Q: The target is a bacterial ANR family transcriptional regulator, or possibly one domain of it: MNGFRNSSRNGQVWRYQSAGSRAVILEVSGRWMEAAEAWRRAAGVAPRTDWQQFARKRAEHCHRRCRGRV

The starting binder is a nanobody: QVQLVESGGGLVQAGGSLRLSCAASGSIFGILYRGWYRQAPGKQRELVAAILGNGLIVYADSVKGRFTLSRDNAKNTVYLQMNSLKPEDTAVYYCNVAASRSYWGQGTQVTVSS

Folding the sequences together gives this model.
């Protein structure tokens, strides 16, 4: 199978990874509300539906943790 | 299908060190992070350390300065060097890769005795 580089797709992947990086940082810091918002931002830039769904599930998880702590 | 294989857990005295390994069989595109979670008895699973897709490494506050995450891309393996271990670090440690889905290892027990 010939692999062609697609700079537009690489850029979308990098945007998703960058947004997810911020969300992970907030999550490991225990800032659940901020992490939830960051995961929703990652979902908004996800290049594929399954990646979007993963990020949305993470956002919902973080929201549940935030409500239980506040 | 990707499989994650963990190794390196065990029993160690407080103040000691352990190194965990996690090898991945196969390639995964779009990795958000890969790293380690842990779950102590009676507690919820928590993220310990991760290498993000952009190469940045993050740590939970409770392990900063004591744990070091590294990788060997040629072997598709990440390592967690755990130094200055404390009884509170006792948990099952799970390798995790997050991309379009989550991949999990079987878990490896780390027990830190006083």

With each chain numbered sequentially, where is the site?

A: It lies on the target's helices, from Val13 to Val28, along with Trp39, Asp50, Trp51, Phe54, Arg58 and Arg65. The starting nanobody has no reliable placement on the target. All structures and binding effects here are computed, and none is measured.

Q: Call the best design so far the parent. How does Leu32Phe, in the binder's CDR1, rank against it?

A: The parent is predicted to bind more strongly, and stays. Neither design docks convincingly, so contacts cannot say why.

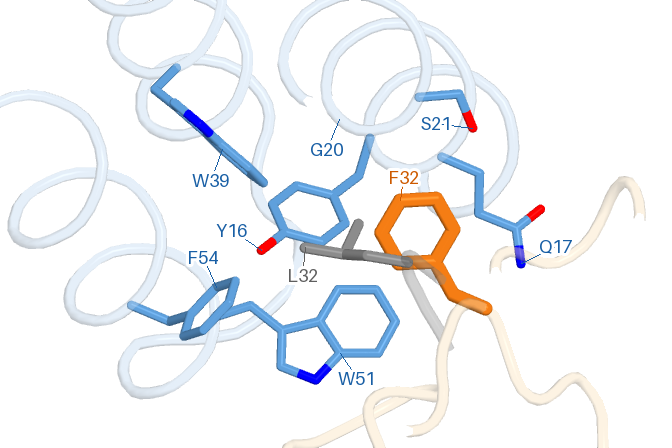
Leu32Phe near target Tyr16, Trp39 and Phe54, with the old side chain gray, the new one orange and target residues blue. Here and below, any dashes link polar atoms that lie close in one sampled model; the text follows the consensus of the predictions, so the two can differ.

Q: With Phe29Ile, also in CDR1, would the binder hold on more firmly?

A: No, about as firmly in the model. An aromatic ring gives way to a branched aliphatic group, but the pose remains uncertain and Phe29 stays.

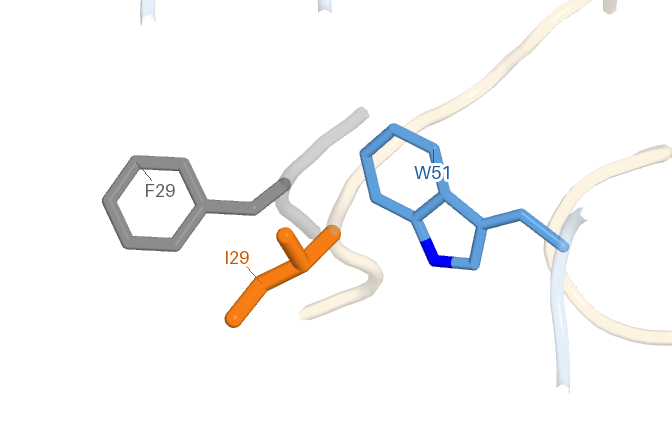
Phe29Ile beside target Trp51.

Q: Is Ala99Arg, in CDR3, expected to enhance or reduce affinity?

A: It is expected to enhance it, and this becomes the parent. A credible pose emerges, with Arg99 lying against the target's Trp51 and hydrogen bonding through its backbone to Tyr16. Arginine's long, positively charged side chain suits an aromatic face, which may help settle this design.

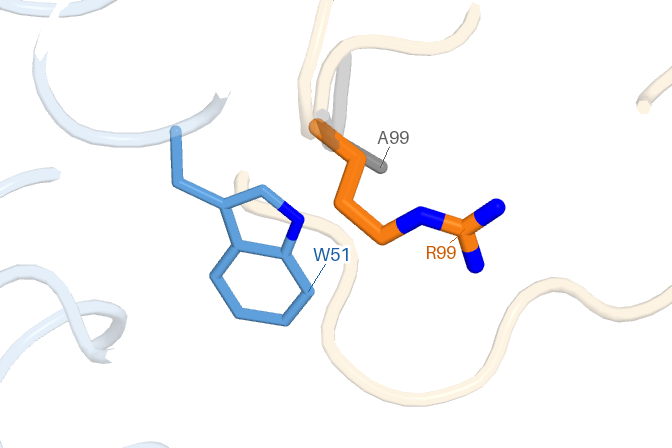
Ala99Arg beside target Trp51.

Q: What does Ile31Pro, in CDR1, do to recognition?

A: Predicted recognition suffers, so Ile31 stays. Its backbone hydrogen bonds to the target's Gln17, whereas the variant has no dependable pose. Proline restricts the backbone and lacks an amide hydrogen, and either could disturb this loop.

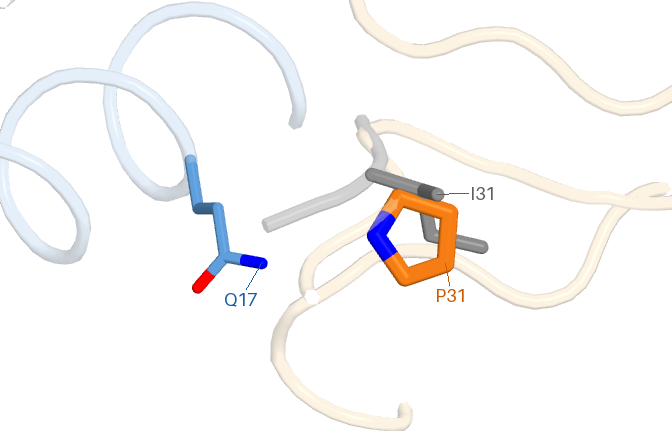
Ile31Pro beside target Gln17.

Q: Which binds more strongly, Leu32Lys or the parent?

A: The parent, by prediction. Leu32 nestles among the target's Tyr16, Trp39 and Phe54, and with lysine the pose becomes uncertain. Burying a charge in that hydrophobic patch is probably costly.

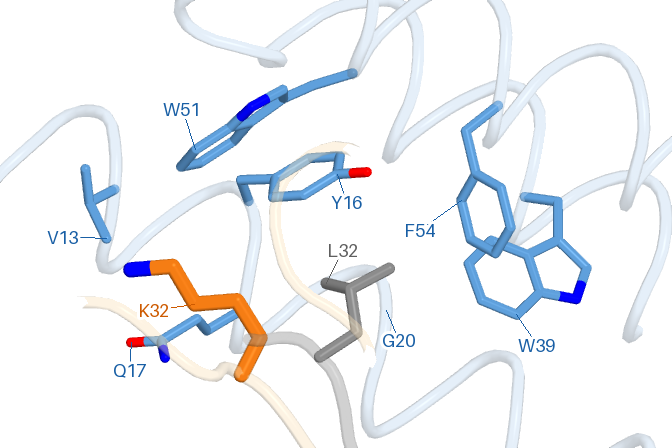
Leu32Lys laid onto the earlier design's pose, near target Tyr16, Trp39 and Phe54.

Q: Would Leu32Tyr together with Leu52Phe, in CDR2, give a firmer hold?

A: No, the computed hold is less firm, and both leucines stay. Leu32 sits in the aromatic patch and Leu52 rests on the target's Ser21, Val24 and Ile25. The variant cannot be placed reliably. Larger rings may crowd these surfaces, though neither change can be blamed alone.

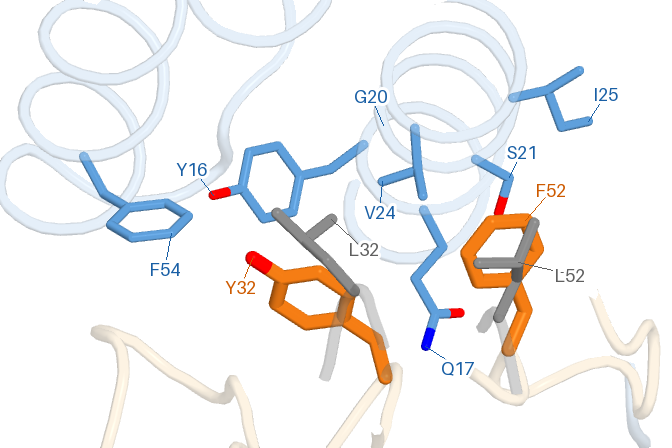
Leu32Tyr and Leu52Phe laid onto the earlier design's pose, near target Tyr16, Phe54, Val24 and Ile25.

Q: Should Arg99Ser raise or lower affinity?

A: It is expected to lower it, so Arg99 stays. The pose that brought it to the target's Tyr16 and Trp51 is no longer well defined. In this parent, the long side chain seems to give support that serine cannot.

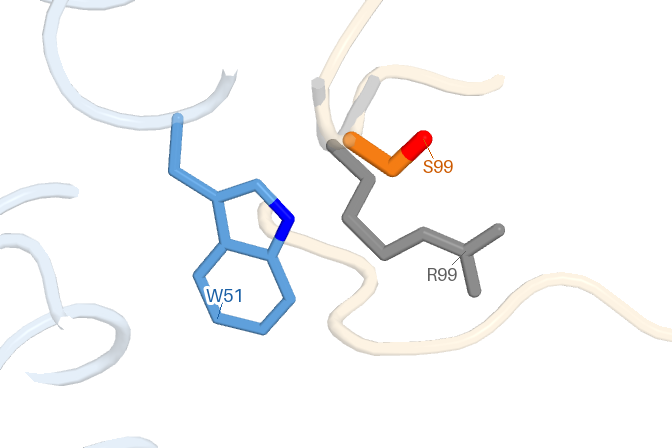
Arg99Ser beside target Trp51.

Q: How does Ser102Asp, in CDR3, affect recognition?

A: Modelled recognition improves, and the change is kept. Serine only grazes the target's Phe54, while aspartate packs against it. The binder's Tyr33 also gains a hydrogen bond to the target's Arg58. A negative charge near that arginine plausibly helps.

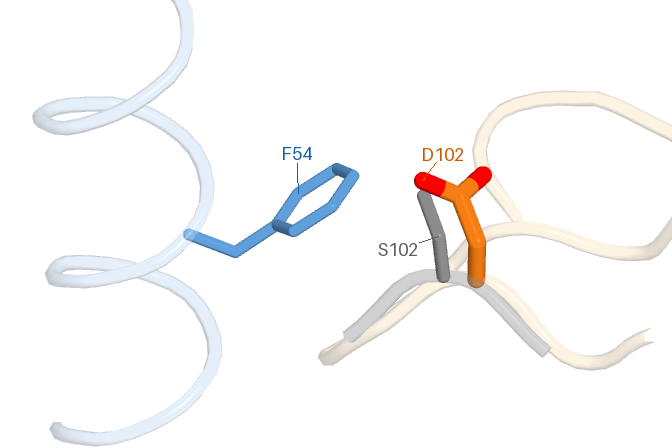
Ser102Asp beside target Phe54.

Q: Where does Ala98Asp, also in CDR3, rank?

A: Far below the parent in predicted binding. Ala98 sits against the target's Phe54, and aspartate leaves no convincing pose. A larger, charged group probably fits poorly against that ring.

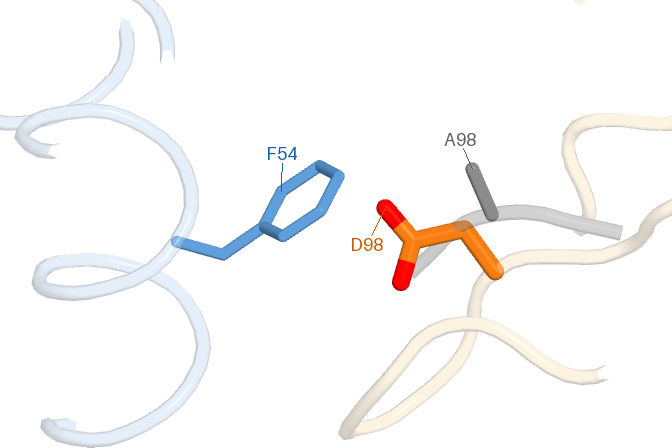
Ala98Asp laid onto the earlier design's pose, beside target Phe54.

Q: Would the binder grip more firmly with Leu32Ile?

A: Yes, more firmly in the prediction, and Ile32 is carried forward. It keeps the target's Tyr16 and Trp39 but trades Phe54 for Gly20. Glycine has no side chain, so it leaves a hollow on the helix that isoleucine, branching closer to its backbone, may fill better.

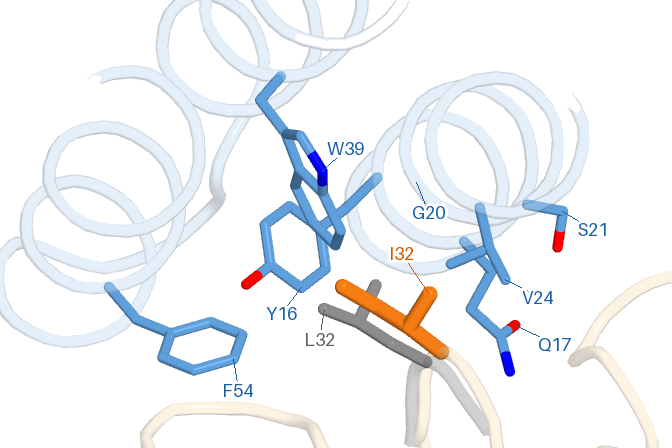
Leu32Ile near target Tyr16, Gly20, Trp39 and Phe54.

Q: What is expected for affinity from Leu52Asn with Arg99Phe?

A: A large predicted reduction, so neither is kept. The parent's contacts, from Leu52 to the target's Ser21, Val24 and Ile25 and from Arg99 to Tyr16 and Trp51, give way to an uncertain pose. One change puts a polar group on a mostly hydrophobic surface and the other replaces a flexible cation with a rigid ring, but their effects cannot be separated.

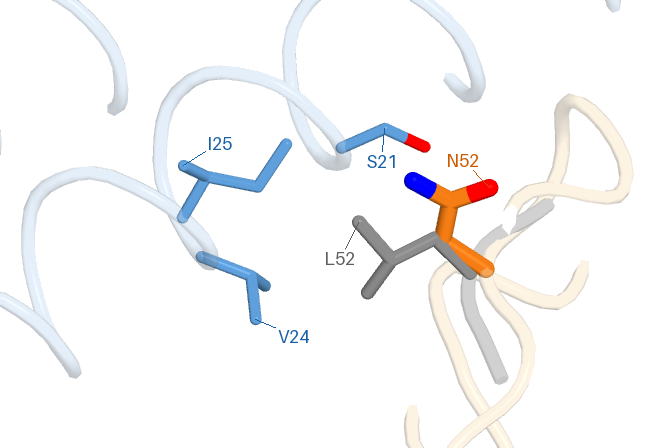
Leu52Asn near target Ser21, Val24 and Ile25.

Q: What happens to recognition with Ile32Phe?

A: It suffers greatly in the model, and Ile32 stays. Isoleucine fits against the target's Tyr16, Gly20 and Trp39, while phenylalanine yields no trustworthy placement. As in the first step, a ring fares poorly here, suggesting limited room.

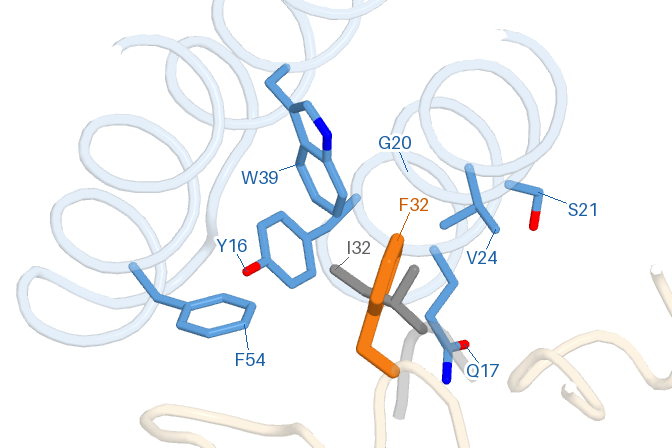
Ile32Phe near target Tyr16, Gly20 and Trp39.

Q: How does Ala98Ile compare with the parent?

A: The parent is predicted to bind far more strongly. Isoleucine still meets the target's Phe54, but the binder's Tyr33 loses its hydrogen bond to Arg58. Taken with the aspartate result, this suggests that extra bulk here upsets the surrounding fit, whether charged or not.

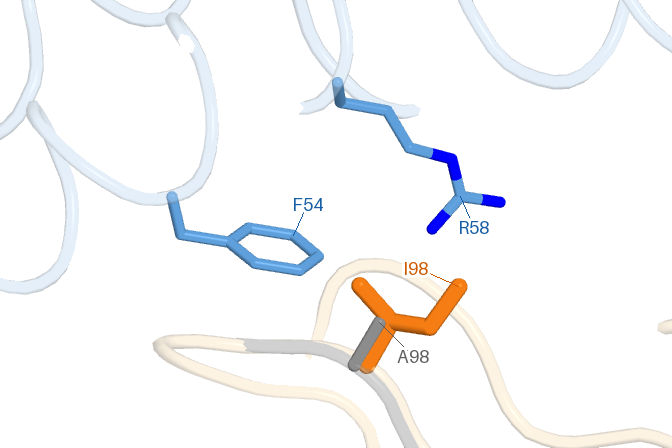
Ala98Ile near target Phe54 and Arg58.

Q: Would Gly53Ser, in CDR2, with Arg99Ala tighten the hold?

A: Yes, the modelled hold is firmer, and both enter the parent. Gly53's backbone hydrogen bond to the target's Ser21 is lost, and Ser53 only brushes Gln17 and Ser21. Ala99 keeps the backbone bond to Tyr16 but leaves Trp51, against which the binder's Phe29 now packs. The binder's framework Gln44 gains packing and a hydrogen bond with Arg65, while its Asn54 and Ser100 come away from the target's Ser21 and Asp50, respectively. Neither change can take sole credit, but arginine appears dispensable in this setting.

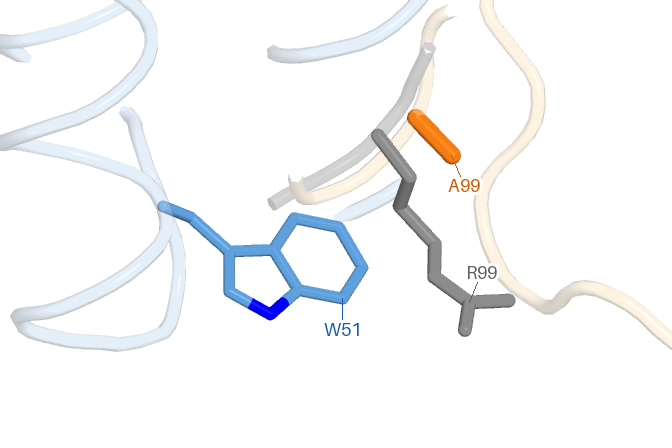
Arg99Ala beside target Trp51.

Q: Is Ala50Leu, in CDR2, with Ser100Gly, in CDR3, expected to enhance or reduce affinity?

A: It is expected to do neither, so the parent stays. Ala50 skims the target's Val24, and leucine adds only a light touch on Val28. Ser100 packs against Trp51, whereas glycine just grazes it, along with Tyr16, Asp50 and Phe54. The binder's Tyr37 loses its hydrogen bond to Arg58, and Gln44 leaves Arg65. The contacts do not explain why these losses cost so little.

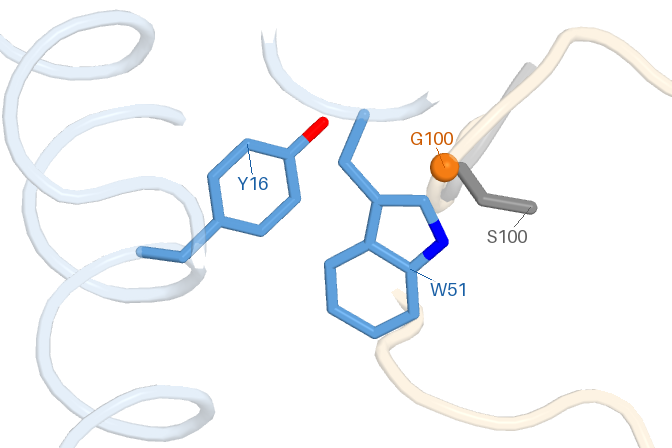
Ser100Gly near target Tyr16 and Trp51.

Q: How does going back with Ile32Leu affect recognition?

A: Predicted recognition suffers greatly, so Ile32 stays. Leucine keeps the target's Tyr16 and Trp39 and reaches Gln17 and Phe54, but gives up Gly20. The binder's Ala99 also loses its backbone bond to Tyr16. Since the two side chains are isomers, shape is the likely cause.

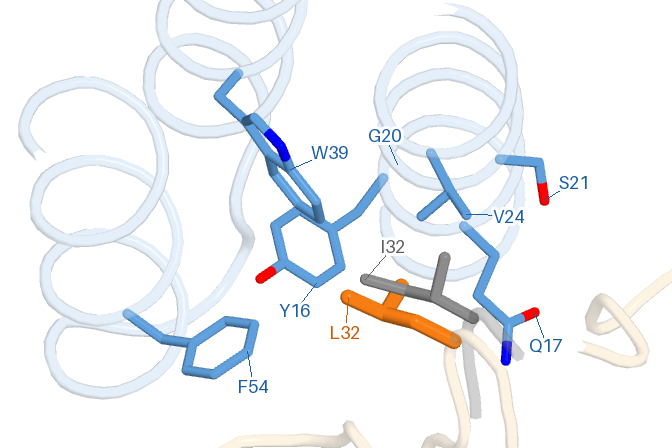
Ile32Leu near target Tyr16, Gln17, Gly20, Trp39 and Phe54.

Q: Which ranks higher, Ile31Leu or the parent?

A: The parent binds more strongly in the prediction. Both residues make the backbone hydrogen bond to the target's Gln17, so contacts do not explain the difference. Isoleucine may support the loop's shape better than leucine or proline.

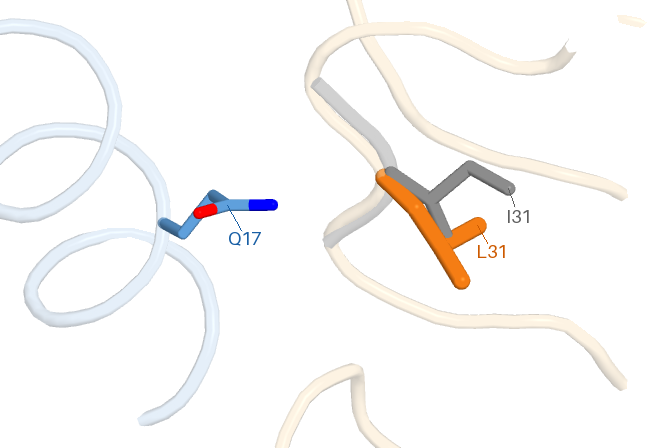
Ile31Leu beside target Gln17.

Q: Would Leu52Ala make the binder hold more firmly?

A: No, about as firmly by prediction, and Leu52 stays. Alanine keeps the target's Ser21 but loses Val24 and Ile25, and the binder's Gln44 stops packing on Arg65. Meanwhile, the binder's Val58 reaches Ile25 and its Tyr33 reaches Trp39, which may compensate.

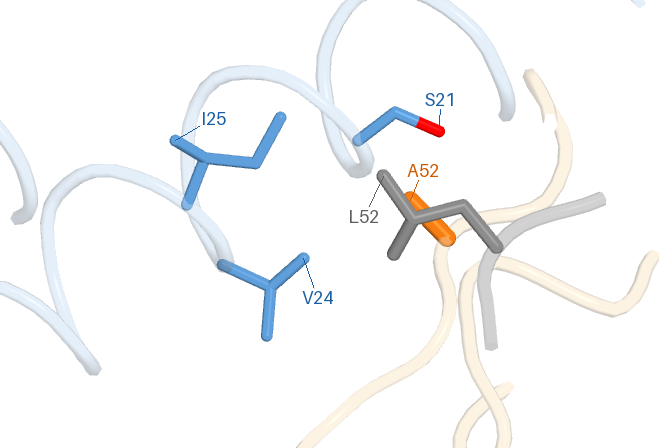
Leu52Ala near target Ser21, Val24 and Ile25.

Q: Should Ala99Ser enhance or reduce affinity?

A: Neither is expected, and Ala99 stays. Both residues bond to the target's Tyr16 through the backbone, which needs no particular side chain. Serine fared worse than arginine in an earlier parent, so this position seems to depend on context.

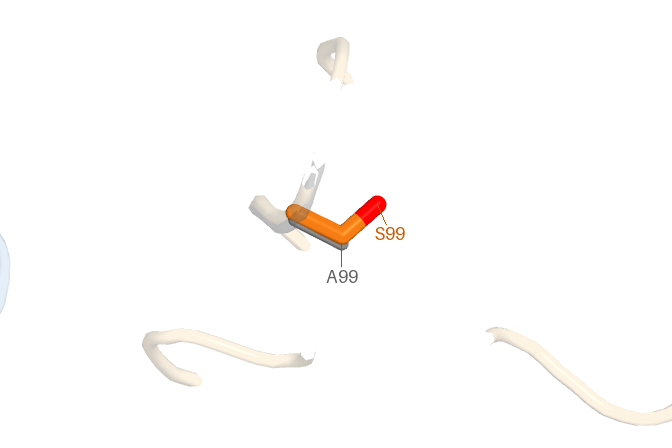
Ala99Ser, with no target residue close enough to be drawn.

Q: Which design is best overall?

A: The one carrying Leu32Ile, Gly53Ser and Ser102Asp, with position 99 back at alanine. It has a confidently modelled interface and is predicted to bind far better than the start: QVQLVESGGGLVQAGGSLRLSCAASGSIFGIIYRGWYRQAPGKQRELVAAILSNGLIVYADSVKGRFTLSRDNAKNTVYLQMNSLKPEDTAVYYCNVAASRDYWGQGTQVTVSS

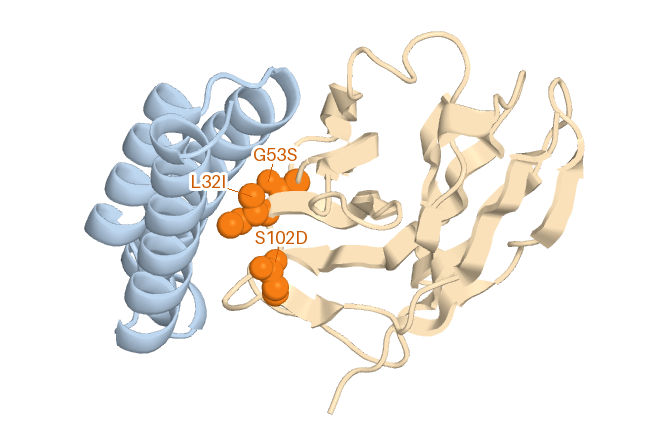
The final complex, with the target pale blue, the binder pale orange and side chains that differ from the start as orange spheres.

Q: What does this target want from a binder?

A: The predictions favor isoleucine at binder position 32, fitted against the target's Tyr16, Gly20 and Trp39, and a small alanine at 98 against Phe54. They favor aspartate at 102, which in the final model packs on Phe54 and forms a salt bridge with Arg58, an arginine also hydrogen bonded by the binder's Tyr33 and Tyr37. Ile31 and Ala99 supply backbone bonds to Gln17 and Tyr16.

Around these, the binder's Phe29 and Ser100 cover Trp51, Leu47 and Val58 cover Val28, and Gln44 holds Arg65, though these preferences are less well established. In the final setting, position 52 accepts leucine or alanine, and 99 accepts alanine or serine.

The predictions argue against rings, lysine or even leucine at 32, bulk or an acidic side chain at 98, and proline or leucine at 31.